Mutating a minibinder against a polymerase beta nucleotidyltransferase domain

The target was a bacterial polymerase beta nucleotidyltransferase domain-containing protein.

Target sequence: MASIDDRERIEEIVKAFGKLIKEKIRVRHLYLYGSYAKGTHSPESDIDVAVVADNFSGDPIEDTMLLMKLRRKIDYRIEPHPFKTEEFNLSNPLAKEIITTGKEIY

Starting binder sequence: MSEREREREERRKETEELQMDLLEQIAEFEKESKKVKIEDEELRKEKEKVQRAAAFIEEDGVMRLSQRQLRMFIPHFKTFMKKLKKIIN

Computed backbone of the complex, before any changes:
């Protein structure tokens, strides 16, 4: 059915984004989350992607801009969220939500 | 108009207001930063970060930013402008 194609297409987009990021920095985890992971998305929805890596600068402005420059080569709907590896655990409420409701692509 | 449609319209208006605020902050930054030569090294580095953000937003397009990203960028410019105005005054 054509609707399976939409889910597979989104996951392929996120995998391509992850592959591109891995050329630049050391990614530990990549999560698809938000409406696309829950199946509640609309055509206007962002593709929420958590990028967990060791060597982000720690400046959220700079780290987000790095990832947004990379998404241009893949899909502008990607909304990347950078996380340093030590931030990404169940003690962080946003990370907990991503871990429990999202889909790890890597 | 249904409740869902009203909520979507309100969110769209909020997004448009944030987009306009961000564009105003960038315009103010570009106008005011030309008026003064910054000699403090830490402030000069901060200006460079804000300039990179301004250039990124202008290139990427403010329409491509989510509300979360708009709410992240706007204070970045406002914080720097406050520091810059102390030097000008």
């Amino acid at each position: 059915m054509a609707s399976i194609d939409d889910r597979e297409r989104i996951e392929e987009i996120v995998k391509a984004f992850g592959k591109l990021i891995k050329e630049k920095i050391r990614v530990r985890h990549l999560y698809l989350y938000g409406s696309y992971a829950k199946g509640t998305h609309s055509p206007e929805s962002d593709i929420d992607v958590a990028v967990v890596a060791d060597n982000f600068s720690g400046d959220p402005i700079e780290d987000t801009m790095l990832l947004m420059k990379l998404r241009r080569k893949i899909d502008y709907r990607i909304e990347p969220h950078p996380f340093k590896t030590e931030e990404f655990n169940l003690s962080n409420p946003l990370a907990k939500e991503i871990i429990t409701t999202g889909k790890e692509i890597y | 108009m249904s409740e869902r449609e009203r909520e979507r319209e309100e969110r769209r208006k909020e997004t448009e207001e944030l987009q306009m605020d961000l564009l105003e902050q960038i315009a103010e930054f570009e106008k005011e930063s030309k008026k003064v030569k910054i000699e403090d090294e830490e402030l000069r580095k901060e200006k460079e970060k804000v300039q990179r953000a301004a250039a990124f937003i202008e290139e990427d397009g403010v329409m491509r930013l989510s509300q979360r990203q708009l709410r992240m960028f706007i204070p970045h410019f406002k914080t720097f402008m406050k520091k810059l105005k102390k030097i000008i005054n």

All structures and outcomes here were computed predictions, untested by experiment.

The first variant gave the binder tyrosine in place of Arg52, valine in place of Phe56 and glutamine in place of Arg64, and was predicted to reduce affinity. In helix 2, Tyr52 traded a salt bridge to target Glu62 for contact with target Met65 and a hydrogen bond to target Lys69, while Val56 fell short of target Met68. Gln64, in the following loop, stayed against target Tyr76. The lost charge pair and aromatic ring were both plausible culprits, and the starting design remained the current lead.

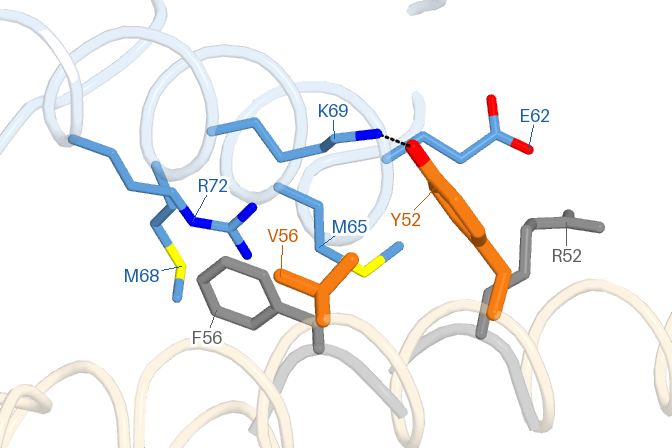
Binder Val56 and Tyr52 (orange) in place of Phe56 and Arg52 (gray), with target Glu62, Met65, Met68, Lys69 and Arg72 in blue. Here and below, any dashes link polar atoms that lie close in one sampled model; the text counts only contacts that most of the models share.

With asparagine in place of Lys49, isoleucine in place of Arg64 and histidine in place of Arg68, the binder was expected to form a complex about as stable as before. Salt bridges to target Asp59 and Glu79 disappeared, along with some to the target's arginines, while Ile64 moved onto target Met68 and His68 met target His81. The new packing may have offset those losses, but the mutations were not kept.

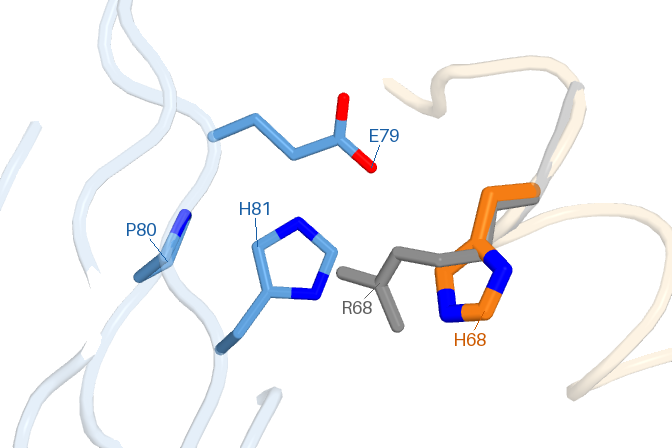
Histidine in place of binder Arg68, with target Glu79, Pro80 and His81.

Per the model, tyrosine in place of binder Arg8, tyrosine in place of Ala53 and tryptophan in place of Arg68 probably lowered affinity, and by a wide margin. Position 8 lay off the interface. Trp68 exchanged the salt bridge to target Glu79 for contact with Thr64 and His81, though the previous variant had tolerated losing that bridge. Ala53 had sat against target Met65, and tyrosine extended to Ile61 as well, so crowding by either large ring seemed possible.

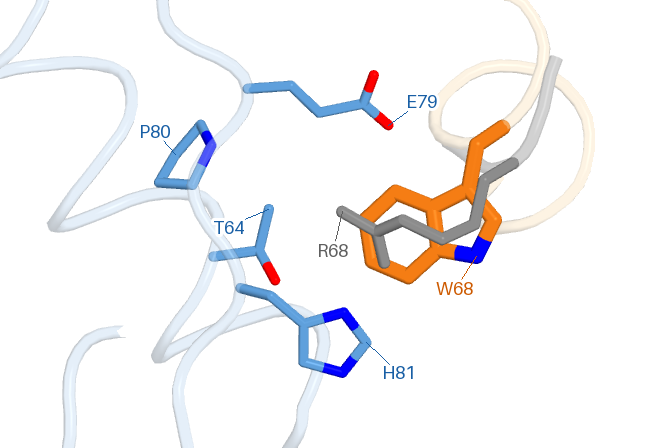
Tryptophan in place of binder Arg68, with target Thr64, Glu79, Pro80 and His81.

With alanine in place of Gln25, lysine in place of Gln69 and phenylalanine in place of His76, the binder's predicted grip tightened. Gln69, in helix 3, had simply rested against target Met68. Lysine kept that contact, reached target Thr64, formed a salt bridge with Glu79 and hydrogen-bonded to the backbone of Pro80, putting both its greasy stem and its charged tip to use. Phe76 offered target Ile61 a more hydrophobic partner, while position 25 made no lasting contact. Either interface mutation could have supplied the gain, and this variant became the current lead.

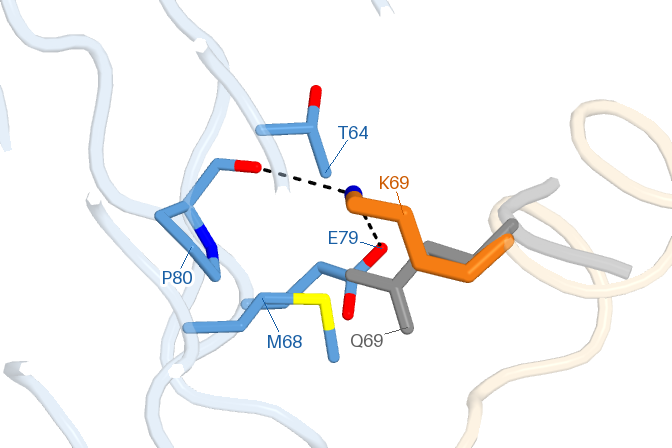
Lysine in place of binder Gln69, with target Thr64, Met68, Glu79 and Pro80.

The computed outcome of asparagine in place of binder Arg64 was an essentially unchanged complex, so the current lead stood. Both residues leaned on target Tyr76 and hydrogen-bonded to target Arg71 through their backbone, an interaction that needs no particular side chain.

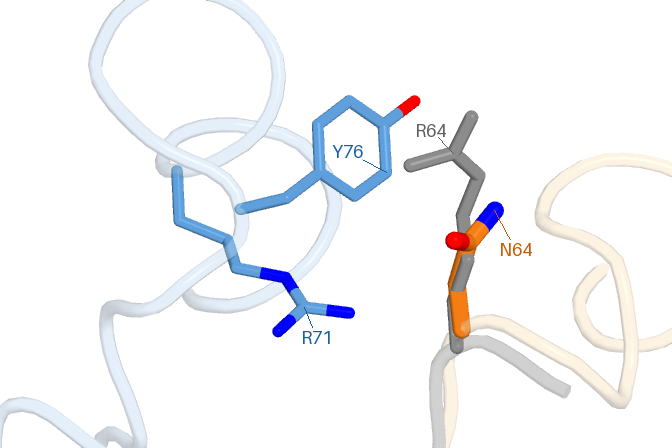
Asparagine in place of binder Arg64, with target Arg71 and Tyr76.

When the binder took on lysine in place of Arg8, its engagement was predicted to be preserved. Neither side chain held a steady contact with the target from this spot in helix 1, and arginine stayed.

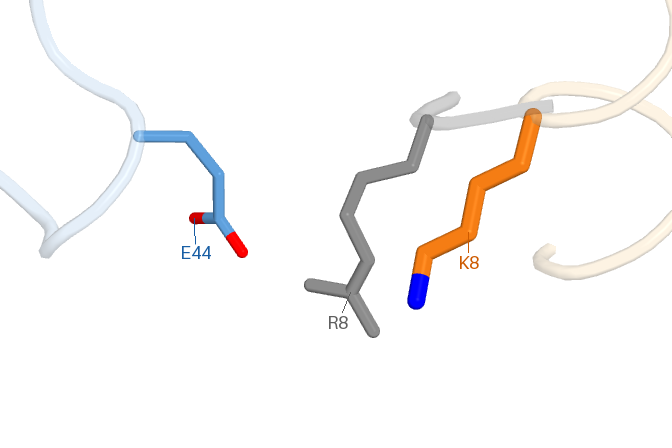
Lysine in place of binder Arg8, with target Glu44.

The next variant, with glutamine in place of binder Lys49, leucine in place of Arg52 and glutamate in place of Lys69, was modelled as affinity-reducing. The neutral residues at 49 and 52 only grazed the target, giving up salt bridges to its Asp59 and Glu62. Glu69 left target Thr64, Glu79 and Pro80 and paired with target Arg71, which lost its bridge to binder Asp60. Stripping positive charge from opposite the target's acidic residues was the likely problem, though no single mutation could be blamed.

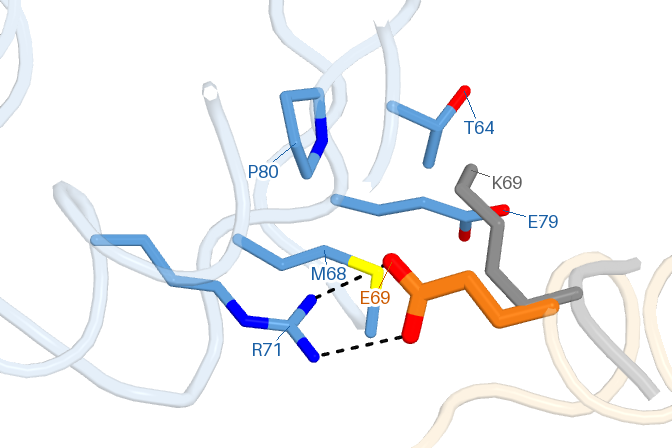
Glutamate in place of binder Lys69, with target Thr64, Met68, Arg71, Glu79 and Pro80.

Given valine in place of Leu65, the binder was expected to form a less stable complex. Leucine had reached from the loop to target Met68, whereas valine made no steady contact. Since this mutation came alone, it suggested that the position needed reach as well as hydrophobicity.

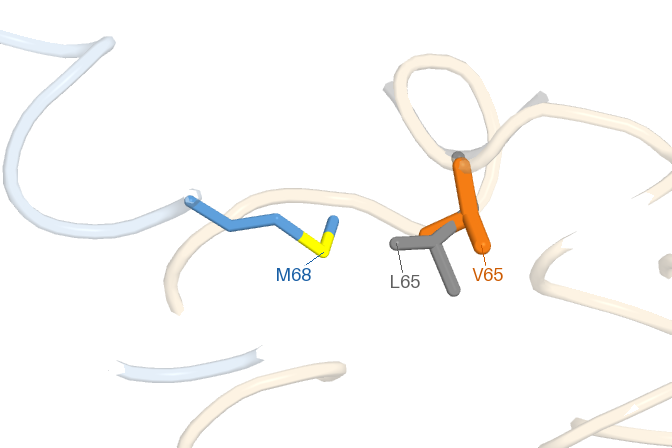
Valine in place of binder Leu65, with target Met68.

According to the model, tyrosine in place of binder Asp60, isoleucine in place of Arg68 and glutamate in place of Phe76 probably lowered affinity. Tyr60 lay against target Met68 and hydrogen-bonded to Arg71, but forfeited the salt bridges to target Arg71 and Arg72. Ile68 lost those that arginine made to target Asp48 and Glu79 in the current lead. Glu76 still touched target Ile61, placing a charge against a hydrophobic side chain. Any of these changes could have contributed.

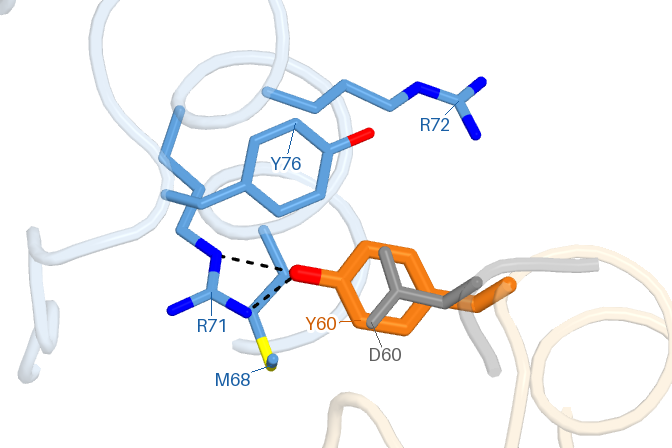
Tyrosine in place of binder Asp60, with target Met68, Arg71, Arg72 and Tyr76.

The predicted grip of the variant with tyrosine in place of binder Arg64 neither tightened nor loosened appreciably. The backbone hydrogen bond to target Arg71 and the contact with target Tyr76 persisted. An aromatic ring apparently added little here, and it was not kept.

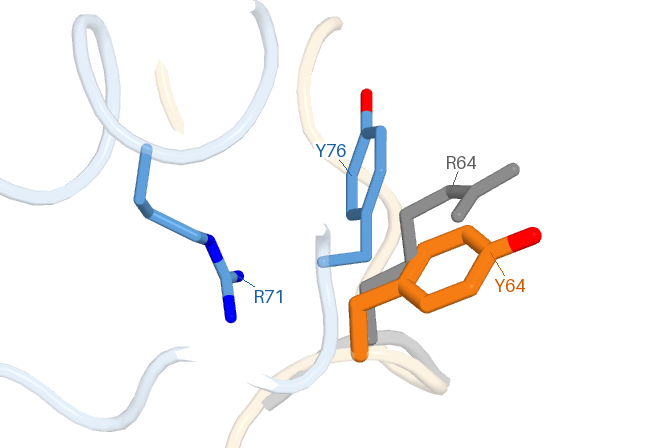
Tyrosine in place of binder Arg64, with target Arg71 and Tyr76.

The computed outcome of tyrosine in place of binder Lys49, methionine in place of Phe56 and phenylalanine in place of Leu65 was a greatly destabilized complex. Tyr49 spread over target Asp59, Ile61 and Glu62, making hydrogen bonds but giving up the salt bridge to Asp59. Met56 lost touch with target Met68, while Phe65 retained it with a bulkier shape. A poorer fit around that methionine was plausible, although the contacts did not explain so large a drop.

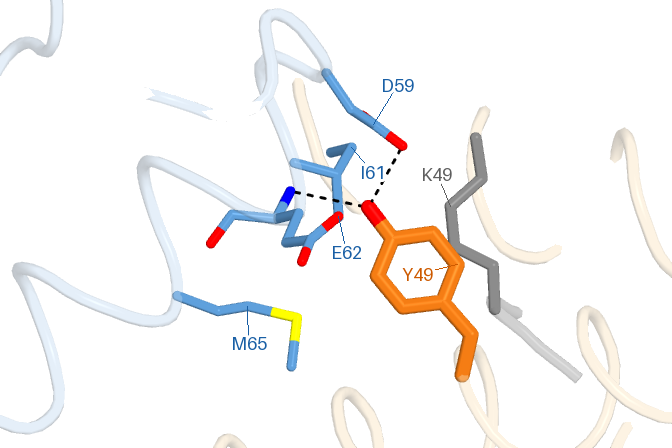
Tyrosine in place of binder Lys49, with target Asp59, Ile61, Glu62 and Met65.

When the binder took on tyrosine in place of Phe56, its engagement was predicted to be impaired. The ring kept target Met68 and Lys69 but exchanged Met65 for Arg72, and binder Leu65 came away from target Met68. The added hydroxyl seemed to shift the ring toward more polar surroundings and disturb the neighbouring packing.

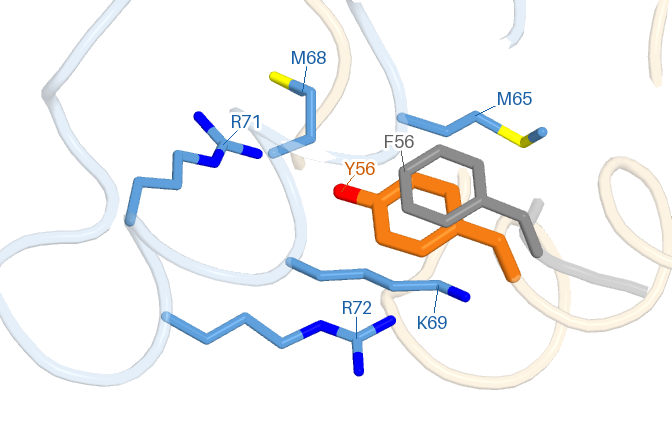
Tyrosine in place of binder Phe56, with target Met65, Met68, Lys69, Arg71 and Arg72.

Leucine in place of binder Phe73 was classed by the prediction as affinity-reducing. Phenylalanine had spanned target Ile61 and Met65, but leucine reached only Ile61, and binder Leu65 again lost target Met68. The smaller side chain probably left this hydrophobic surface less well covered.

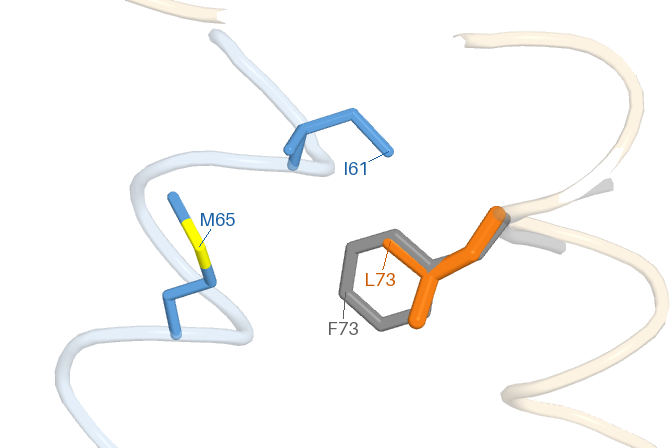
Leucine in place of binder Phe73, with target Ile61 and Met65.

Once the binder acquired glutamate in place of Asp60, the complex was expected to be more stable. Both acids formed salt bridges with target Arg71 and Arg72, and the aspartate's packing against Arg72 was actually lost, so no new contact explained the gain. The extra methylene may have let the carboxylate meet the arginines in a more relaxed geometry. This variant became the current lead.

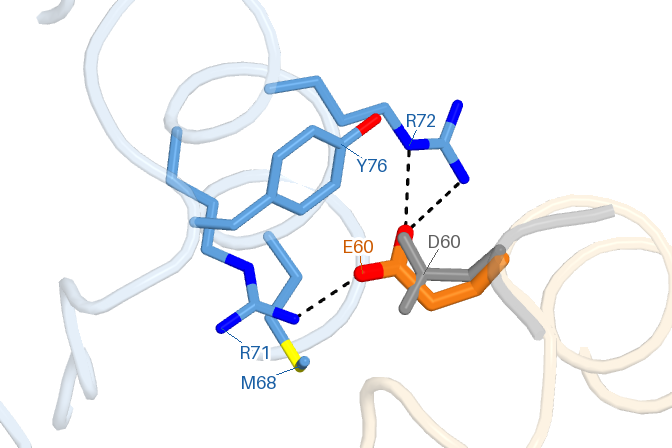
Glutamate in place of binder Asp60, with target Met68, Arg71, Arg72 and Tyr76.

Per the model, arginine in place of binder Lys31, alanine in place of Lys34 and asparagine in place of Arg64 probably did not alter affinity. Positions 31 and 34 were off the interface, and Asn64 retained the contacts with target Arg71 and Tyr76. Binder Lys49 lost its packing against target Asp59 at no evident cost, and the current lead stood.

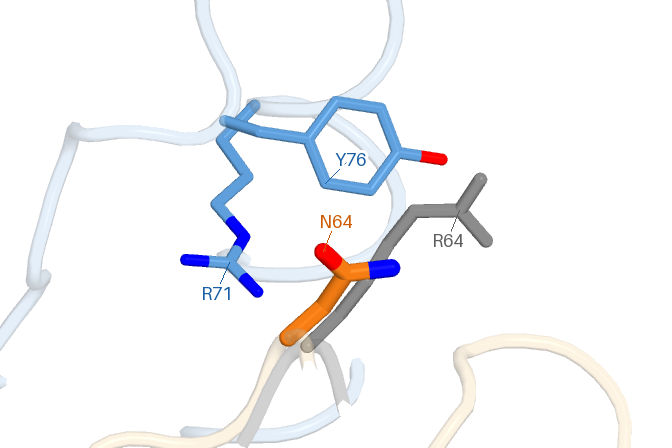
Asparagine in place of binder Arg64, beside target Arg71 and Tyr76.

With only asparagine in place of Arg64, now on the binder carrying Glu60, the predicted grip stayed about the same. The contacts with target Arg71 and Tyr76 survived, while binder Lys49 and Glu59 sat less snugly against target Asp59 and Arg72, respectively. Their salt bridges remained, which perhaps mattered more. The mutation was not kept.

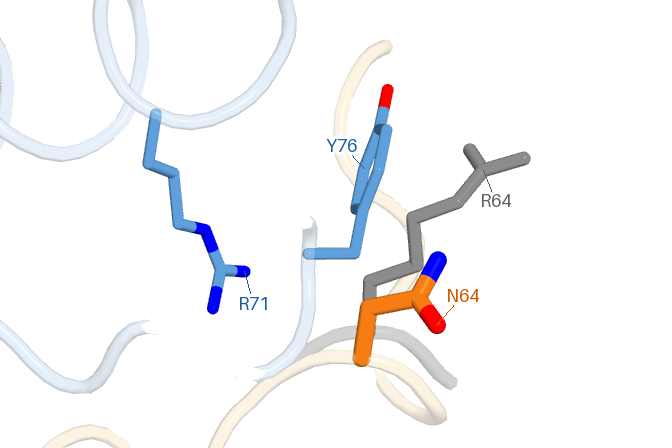
Asparagine in place of binder Arg64, shown with target Arg71 and Tyr76.

The best design overall thus carried alanine in place of Gln25, glutamate in place of Asp60, lysine in place of Gln69 and phenylalanine in place of His76. It was predicted to bind better than the starting design, with a confidently modelled interface.

Final binder sequence: MSEREREREERRKETEELQMDLLEAIAEFEKESKKVKIEDEELRKEKEKVQRAAAFIEEEGVMRLSQRKLRMFIPFFKTFMKKLKKIIN

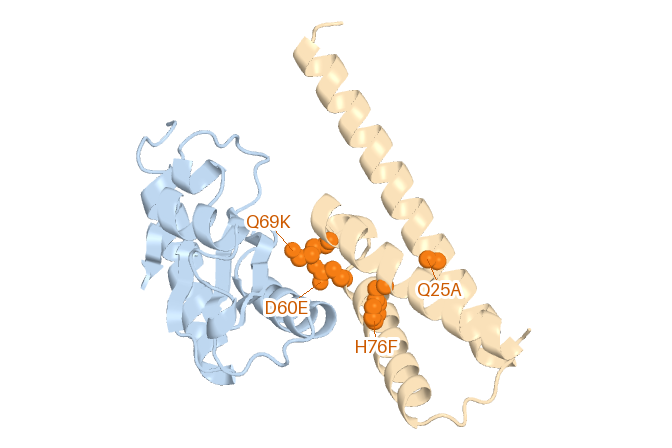
The final complex, with the target pale blue, the binder pale orange and the side chains that differ from the start as orange spheres.

The predictions favored a close hydrophobic fit over target Ile61, Met65 and Met68, supplied by binder Ala53, Phe56, Leu65, Met72, Phe73 and Phe76. Single mutations argued against shrinking Leu65 or Phe73, or adding a hydroxyl to Phe56. Bulk at binder position 53 and a charge at 76 also looked unfavorable, though they were tried only alongside other mutations, and Met72 was never varied.

Around that patch, the predictions favored complementary charges. Binder Lys49 and Arg52 faced target Asp59 and Glu62, binder Lys69 reached target Glu79 and the Pro80 backbone, and binder Glu59 and Glu60 met the target's Arg71 and Arg72 pair, with glutamate preferred over aspartate at 60. Binder position 64 and the tested sites in helix 1 appeared permissive, while the role of Arg68, which ended up hydrogen-bonded to target Tyr33, stayed unresolved. The changes to avoid were those that disturbed the packing over the target's methionines or removed the binder's positive charges at 49, 52 and 69 together.